The target is a response regulator transcription factor from Streptomyces, possibly just one domain of it: MTKREVEVLLLLADGESNRSLARQLNIAERTVRAHVTSLMRKLGARSRVEAALMVYNHRNALTAEAA

The starting binder is an antibody Fv, numbered sequentially along each chain: VH: QVQLLESGGKLVKPGGSLRLSCAASGFTFSKYDMIWIRQAPGKGLEWISYIYTFEGIIIYADSLMGRFTISRDNAKNSLYLQMNSLRTEDTAVYYCARVRPVRVGGRPYFGSLFHWGQGTLVTVSS VL: DIVMTQSPLSLPVTPGEPASISCRSSQSLLRSNGNINLEWYLQKPGQSPQLLIYLVSNRDSGVPDRFSGSGSGTDFTLKISRVEAEDAGVYYCMQSTLTDFTFGGGTKVEIK

Predicted structure:
């Protein structure tokens, strides 16, 4: 994955909208959509919600022991 | 008793290559993101590379991408940094660090809370 | 990249006196989810850095309560209410807002 795709993925896992990602990354919303499509293909996720849940569930398991 | 021990730092000539190792103990290595950070003599701290547990994702500092390669071997509890085309400005103490997530008020916090190793000195000089 | 600027560069302190260290970011560290990923590290002479404060103001386990962090947006402060000899070293702030990690230039605290 590219560094930009990783940035988009991490923000999706935080529950961010495409509009919010575009603002935070200072890029066009259409560019955010292209990154989402690319990272979904690379992760084998069928939707942006599935990609976000893959990261969220992974991270949640990690923090269950850290608290 | 989280312990990280870097090794492999030595004197090398410009253009040379060197592989650093980081031996981990006292925690379940495969469950933690890992990072390399360096400190030139008498200077501040500079991030190098980060390896996520999620899907084995790897990122590099923009200025170092292409010359350095991070990797991990979970069976050996070890993190590695392969450094190629070394330059005198790469002279530094190299630290590995474990990244510890934390939950505050039910909200997760990721990508920091570093636990640092002891460091290994790389000197690049003619 | 987000530039982190610390002041002062050097801070000689008499034992028992307070100390204050400033860290300023080139842009806001506040994320839309409300997190401010700002940390403080201490590197004692001859040692590797150790975490003191995370998320602006949370002390890590085992860090004495004489250390406190505060700030918002772009301006952050680490305070030591009564400096002890063991507090000598270089203090670094760090931001980890996304995939880039940047450190301040450091503040060297010396015990007089």
């Amino acid at each position: 994955m590219t560094k930009r795709e990783v940035e988009v993925l991490l923000l999706l896992a935080d529950g961010e909208s495409n509009r919010s990602l575009a603002r935070q990354l200072n890029i066009a919303e259409r560019t955010v959509r292209a990154h989402v499509t690319s990272l979904m293909r690379k992760l084998g996720a069928r939707s942006r919600v599935e990609a976000a849940l893959m990261v969220y569930n992974h991270r949640n398991a990690l923090t269950a022991e850290a608290a | 008793q989280v312990q990280l021990l870097e090794s492999g730092g030595k004197l090398v000539k410009p253009g040379g290559s060197l592989r650093l190792s980081c031996a981990a103990s006292g925690f379940t290595f495969s469950k933690y993101d890992m990072i390399w950070i360096r400190q030139a003599p008498g200077k501040g701290l500079e991030w190098i590379s980060y390896i996520y547990t999620f899907e084995g994702i790897i990122i590099y500092a923009d200025s170092l991408m292409g010359r350095f390669t991070i990797s991990r071997d979970n069976a050996k509890n070890s993190l590695y940094l392969q450094m190629n085309s070394l330059r005198t400005e790469d002279t530094a103490v190299y630290y590995c660090a474990r990244v510890r997530p934390v939950r505050v008020g039910g909200r997760p916090y990721f990508g920091s809370l570093f636990h640092w190793g002891q460091g290994t000195l790389v000197t690049v000089s003619s | 990249d987000i530039v982190m600027t610390q002041s002062p560069l050097s801070l000689p302190v008499t034992p028992g006196e307070p100390a204050s260290i400033s860290c300023r970011s080139s842009q806001s560290l506040l994320r839309s989810n409300g997190n401010i990923n700002l940390e403080w590290y201490l590197q004692k002479p001859g040692q590797s850095p150790q975490l003191l404060i995370y998320l602006v103001s949370n002390r890590d386990s085992g860090v004495p309560d004489r250390f406190s962090g505060s700030g918002s947006g772009t301006d952050f402060t680490l305070k030591i209410s009564r400096v002890e000899a063991e507090d000598a070293g270089v203090y670094y702030c760090m931001q980890s807002t996304l995939t880039d990690f940047t450190f301040g230039g450091g503040t060297k605290v010396e015990i007089k």

The site is mostly helical. It joins the target's N-terminal stretch, M1 to E16, with L43 and the region from M54 to A66, mixing hydrophobic side chains with charges of both signs. Every structure and binding effect here is predicted by computer, not measured. Each mutant is compared with the parent, meaning the best design so far.

Q: With heavy-chain F54L and F110P and light-chain T99D, is the binder predicted to attach better?

A: No, far less well, and it cannot be placed reliably on the target. In the parent, heavy-chain F54 lies against target L9, L43, M54, V55 and H58, and heavy-chain F110 against R59 and T63. Light-chain T99 hydrogen-bonds to target E7, which might repel an aspartate. Any of these changes could be responsible.

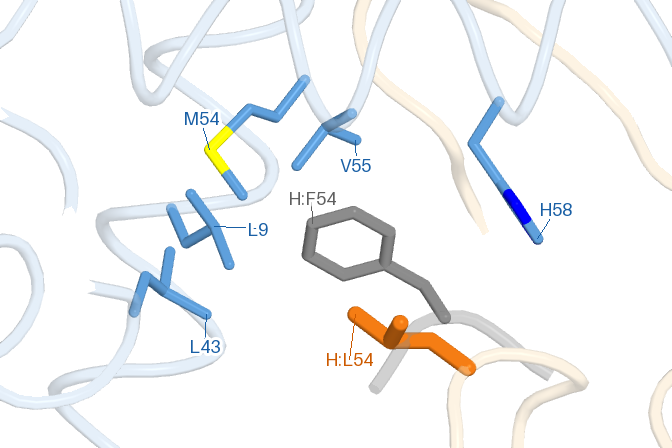
Heavy-chain F54L is overlaid on the parent's pose near target L9, L43, M54, V55 and H58, with the old side chain gray, the new orange and the target blue. In every panel, a dashed line is a polar contact in that particular model; the discussion ignores those that don't recur across predictions.

Q: Does the mutant with heavy-chain I59F and P108V and light-chain N33S still hold on as well in the model?

A: No, its predicted hold is far weaker, with no trustworthy pose. The parent's heavy-chain I59 rests on target K3 and V6, where phenylalanine may be too bulky. Heavy-chain P108 only grazes target T63 but may shape CDR-H3, and a shorter serine might miss light-chain N33's hydrogen bond to target D14. These possibilities remain entangled.

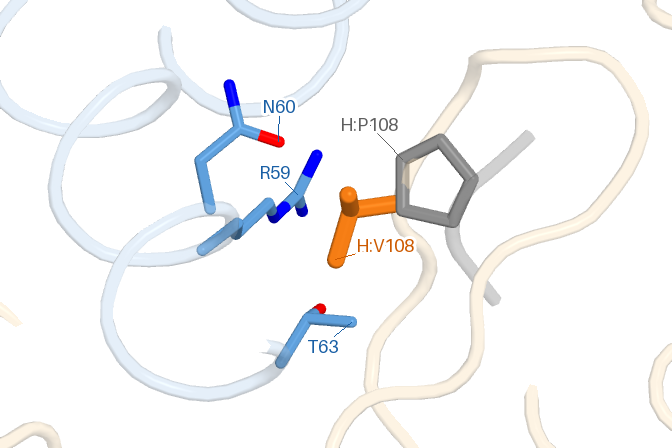
Heavy-chain P108V is shown with target R59, N60 and T63.

Q: Do heavy-chain D33E, V102K and G105N lose or gain predicted affinity?

A: They gain it, and this mutant becomes the parent. In CDR-H1, D33 had no lasting contact, whereas E33, one carbon longer, forms a salt bridge with target R59. Heavy-chain residue 102 still just brushes target T63 and residue 105 stays clear, while heavy-chain P108 now meets target Y56. The bridge is an attractive explanation, though it is not isolated.

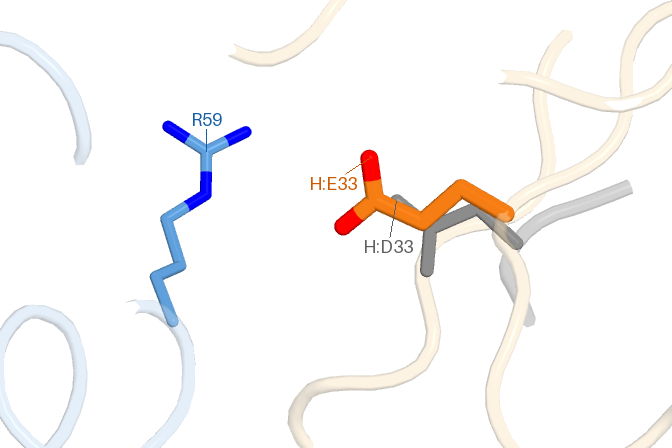
Heavy-chain D33E is shown with target R59.

Q: After heavy-chain R100L, should we expect the binder to attach better?

A: No, it is predicted to attach about as before, so the parent stays. This CDR-H3 arginine had no steady contact, and leucine only skims target A66. Heavy-chain Y32 also comes to rest on A66, but heavy-chain K31 loses its salt bridge to target E65. Gain and loss may cancel.

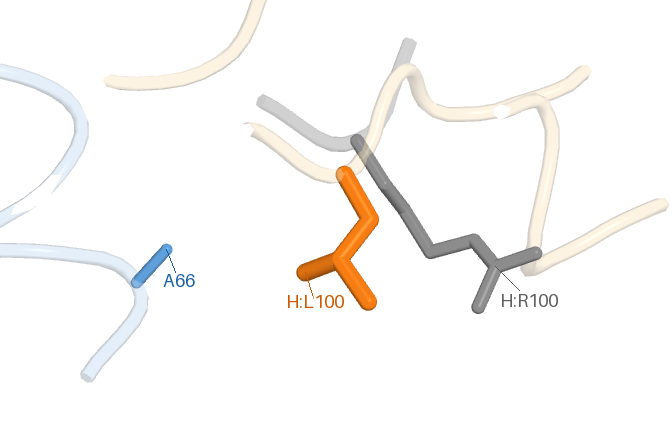
Heavy-chain R100L is shown with target A66.

Q: Is the light-chain R31Q mutant predicted to hold on as well as the parent?

A: No, far less well, and its position on the target becomes uncertain. In the parent, this CDR-L1 arginine forms salt bridges with target D14 and E16. Glutamine can hydrogen-bond but is shorter and neutral, which suggests that this acidic patch needs a long, positive partner.

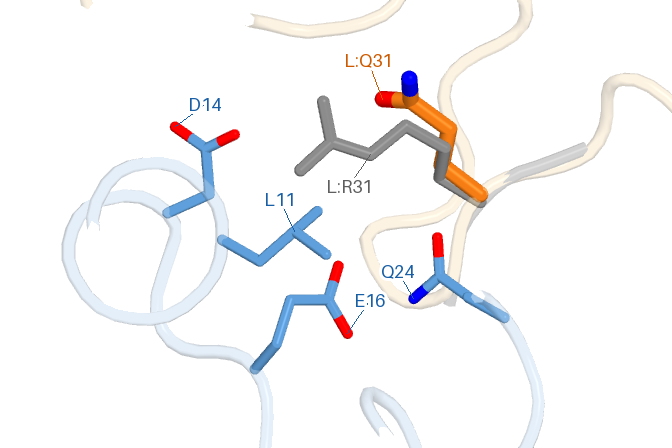
Light-chain R31Q is overlaid on the parent's pose near target L11, D14, E16 and Q24.

Q: Which way does heavy-chain F110V move the computed affinity?

A: It loses predicted affinity and is set aside. The CDR-H3 phenylalanine covers target R59, L62 and T63, while valine scarcely reaches R59. Heavy-chain E33 also loses its salt bridge to R59, so the ring may both bury surface and steady that arginine.

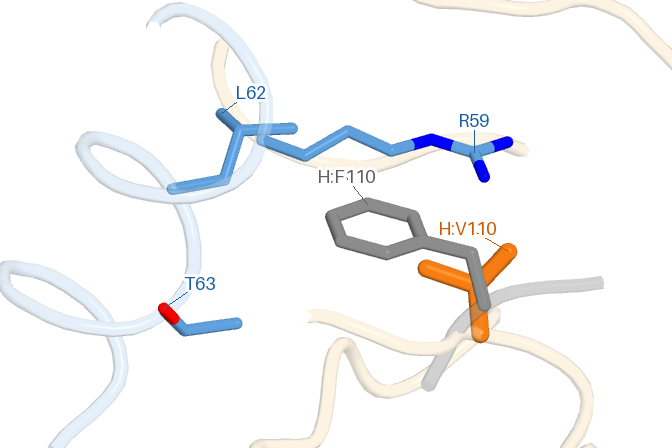
Heavy-chain F110V is shown with target R59, L62 and T63.

Q: Do heavy-chain E55L and I58K, with light-chain N37Y, make the modelled binder attach better?

A: Yes, it is predicted to attach better, and all three are carried forward. Heavy-chain E55 lay against target L43, and leucine touches it more lightly. The other two positions make no steady contact before or after, though light-chain L98 gains contact with target L10. Removing a charge beside hydrophobic L43 might help, but the contacts do not settle the cause.

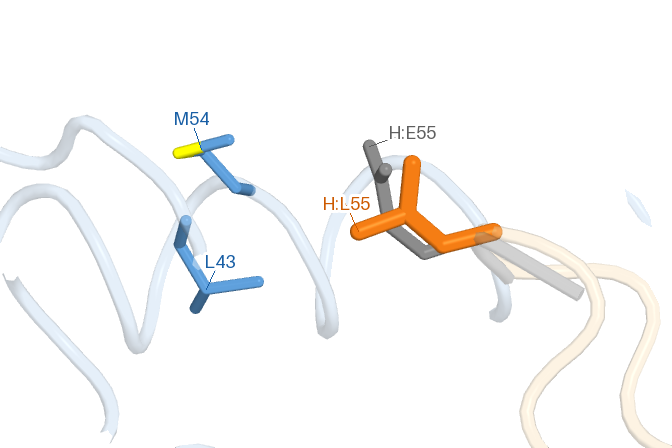
Heavy-chain E55L is shown with target L43 and M54.

Q: Does the heavy-chain S112G mutant keep its predicted hold?

A: Yes, it is predicted to hold even better, and it becomes the parent. Neither serine nor glycine at this CDR-H3 position steadily touches the target, so contacts offer no explanation. Glycine permits backbone angles that other residues resist, perhaps letting the loop settle more comfortably.

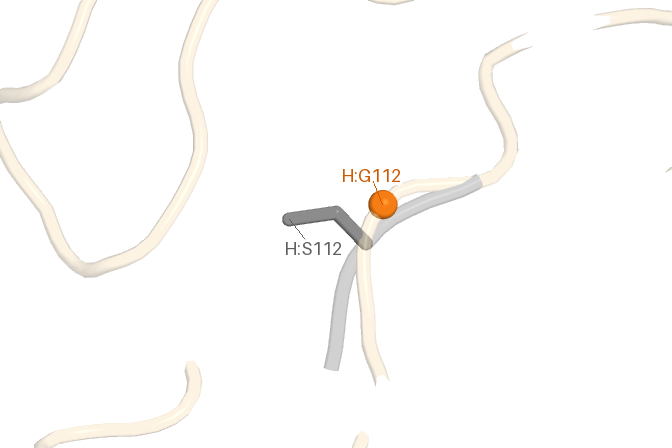
Heavy-chain S112G is shown, with no target residue close enough to draw.

Q: Is affinity expected to fall or rise with heavy-chain K31S, Y32K and Y52G?

A: Predicted affinity falls steeply, and no dependable pose emerges. In the parent's heavy chain, K31 pairs with target E65, Y32 grazes target A66, and Y52 spans target V6, L10 and R59. Serine removes a charge and glycine an entire ring, so either could plausibly undermine the interface.

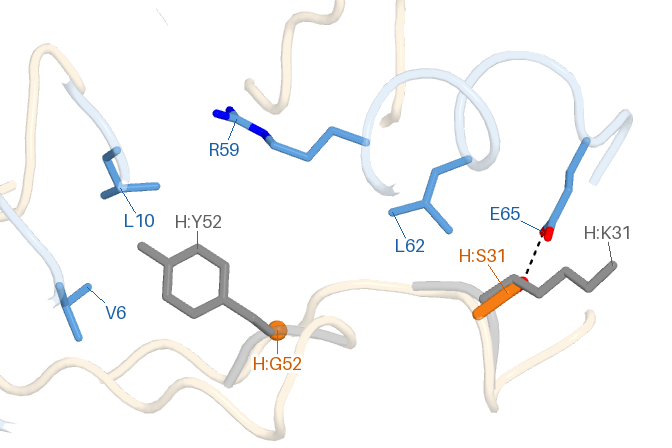
Heavy-chain K31S and Y52G are shown with target V6, L10, R59, L62 and E65.

Q: With heavy-chain T53L and I57D and light-chain R31T, does the model have the binder attaching better?

A: No, predicted attachment is far weaker. Heavy-chain L53 keeps contact with target L62 but cannot make threonine's hydrogen bond to target H58. Heavy-chain D57 still lies on target M1 and V6, adding a hydrogen bond to the M1 backbone. Light-chain T31 abandons the salt bridge to target D14, although light-chain N33 now hydrogen-bonds there. Given R31Q, losing the arginine is a likely contributor.

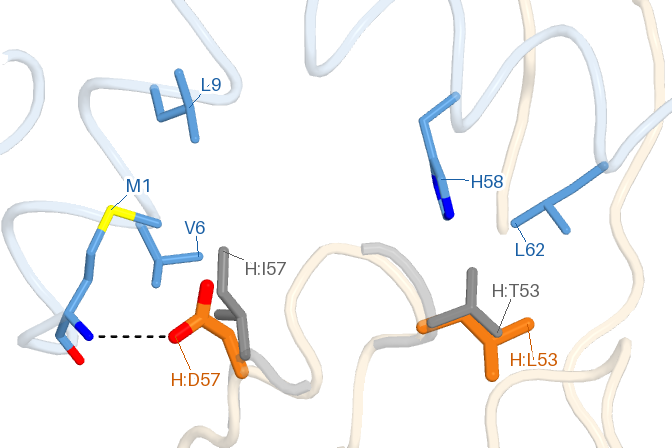
Heavy-chain I57D and T53L are shown with target M1, V6, L9, H58 and L62.

Q: Should the mutant with heavy-chain Y52K and R103L and light-chain T99S hold on as well?

A: No, it is predicted to hold far less well. Heavy-chain Y52's contacts with target V6, L10 and R59 give way to a lysine near the equally positive R59, and heavy-chain E33 loses its bridge to that residue. Heavy-chain R103L trades a hydrogen bond to target N60 for contact with T63. Light-chain S99 keeps the hydrogen bond to target E7 but leaves K3. Repulsion is a reasonable suspect, though unproven.

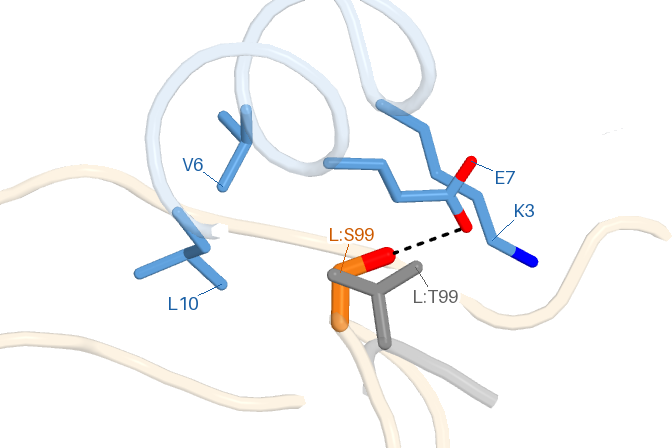
Light-chain T99S is shown with target K3, V6, E7 and L10.

Q: Do heavy-chain T53L and P108S, with light-chain R31Y, lose or gain affinity in the prediction?

A: They lose a great deal of predicted affinity. Heavy-chain L53 again lacks the hydrogen bond to target H58, and heavy-chain P108S exchanges contacts with target Y56 and N60 for a hydrogen bond to T63. Light-chain Y31 lies against target L11 and Q24 instead of pairing with D14. Heavy-chain R107 picks up a bridge to D14, but apparently cannot offset the combined losses.

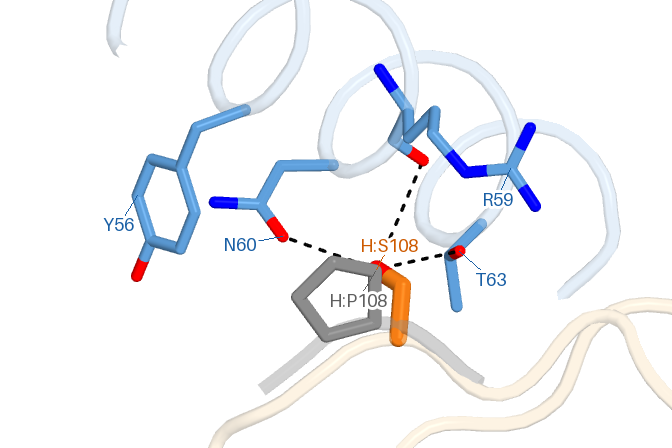
Heavy-chain P108S is shown with target Y56, R59, N60 and T63.

Q: Is the binder predicted to attach better after heavy-chain K31D?

A: No, far less well. The CDR-H1 lysine's salt bridge to target E65 is replaced by two neighboring negative charges. Heavy-chain P108 also leaves target N60, and light-chain D100 loses its bridge to target K3. Since R100L lost the E65 bridge with little net effect, repulsion may matter more than the missing bridge.

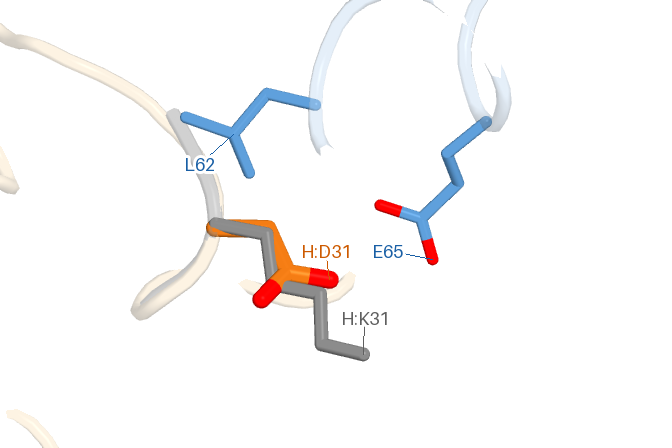
Heavy-chain K31D is shown with target L62 and E65.

Q: Does the mutant with heavy-chain Y50N, K102R and G106S hold on as well in the model?

A: No, its predicted hold is weaker. In the heavy chain, residue 50 loses a faint contact with target R59, residue 102 still grazes target T63, and S106 gains a backbone hydrogen bond to target Y56. Meanwhile heavy-chain Y52 leaves target V6 and R59, and heavy-chain I57 leaves M1. Perhaps Y50 supports its CDR-H2 neighbors, although it is not tested alone.

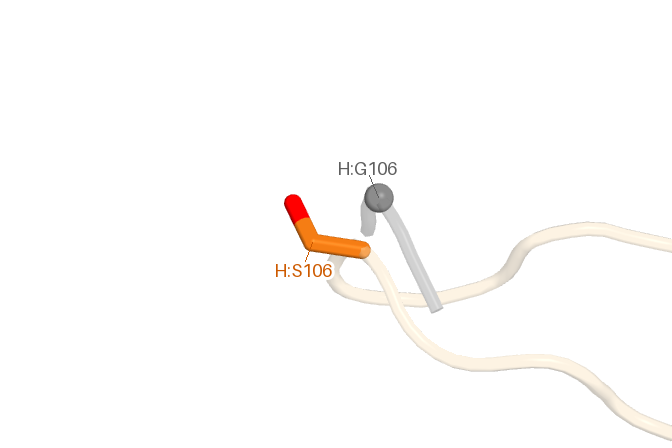
Heavy-chain G106S is shown, with no target residue close enough to draw.

Q: Does heavy-chain F54L by itself lose or gain predicted affinity?

A: Neither, it comes out about the same, and the parent stays. Leucine keeps contact with target V55 and H58 but gives up L43, M54 and the backbone hydrogen bond to H58. A smaller hydrophobic residue seems sufficient. This points toward heavy-chain F110P or light-chain T99D as the trouble in the first mutant, though the parent has since changed.

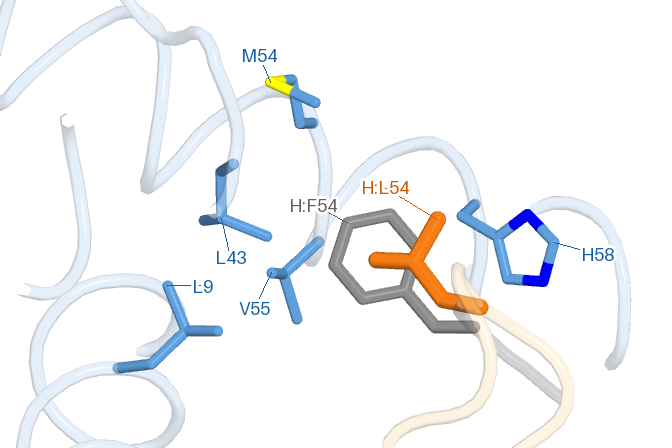
Heavy-chain F54L is shown with target L9, L43, M54, V55 and H58.

The best design overall carries heavy-chain D33E, E55L, I58K, V102K, G105N and S112G, plus light-chain N37Y. It is predicted to bind far better than the start, with a confidently modelled interface: VH: QVQLLESGGKLVKPGGSLRLSCAASGFTFSKYEMIWIRQAPGKGLEWISYIYTFLGIKIYADSLMGRFTISRDNAKNSLYLQMNSLRTEDTAVYYCARVRPKRVNGRPYFGGLFHWGQGTLVTVSS VL: DIVMTQSPLSLPVTPGEPASISCRSSQSLLRSNGNIYLEWYLQKPGQSPQLLIYLVSNRDSGVPDRFSGSGSGTDFTLKISRVEAEDAGVYYCMQSTLTDFTFGGGTKVEIK

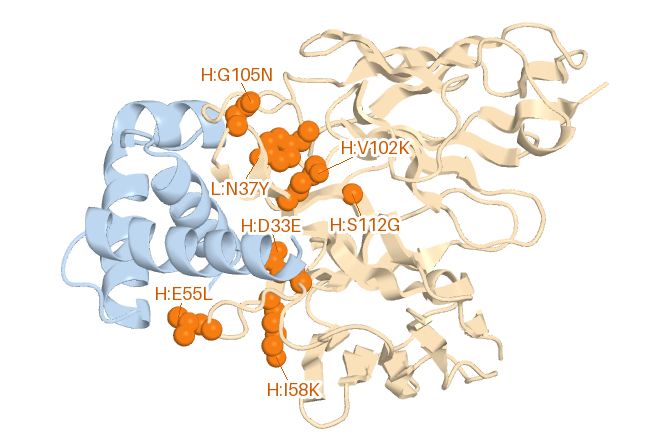
The final complex has the target in pale blue, the binder in pale orange and the side chains that differ from the start as orange spheres.

For this target, the predictions favor matched charges around a hydrophobic center. Single substitutions give the clearest guidance: keep arginine at light-chain 31 facing target D14, lysine rather than an acid at heavy-chain 31 facing target E65, and a large ring at heavy-chain 110 over target R59, L62 and T63. Heavy-chain 54 accepts phenylalanine or leucine, and heavy-chain 112 prefers glycine to serine.

With less certainty, because the substitutions came in groups, they favor heavy-chain glutamate 33 and tyrosine 52 around target R59, threonine 53 at target H58 and proline 108 against target Y56 and N60. Light-chain L98, T99 and D100 complete the modelled interface along the target's first helix. Avoid bringing like charges together, shrinking heavy-chain F110, or assuming that a new hydrogen bond will repay the contacts it displaces.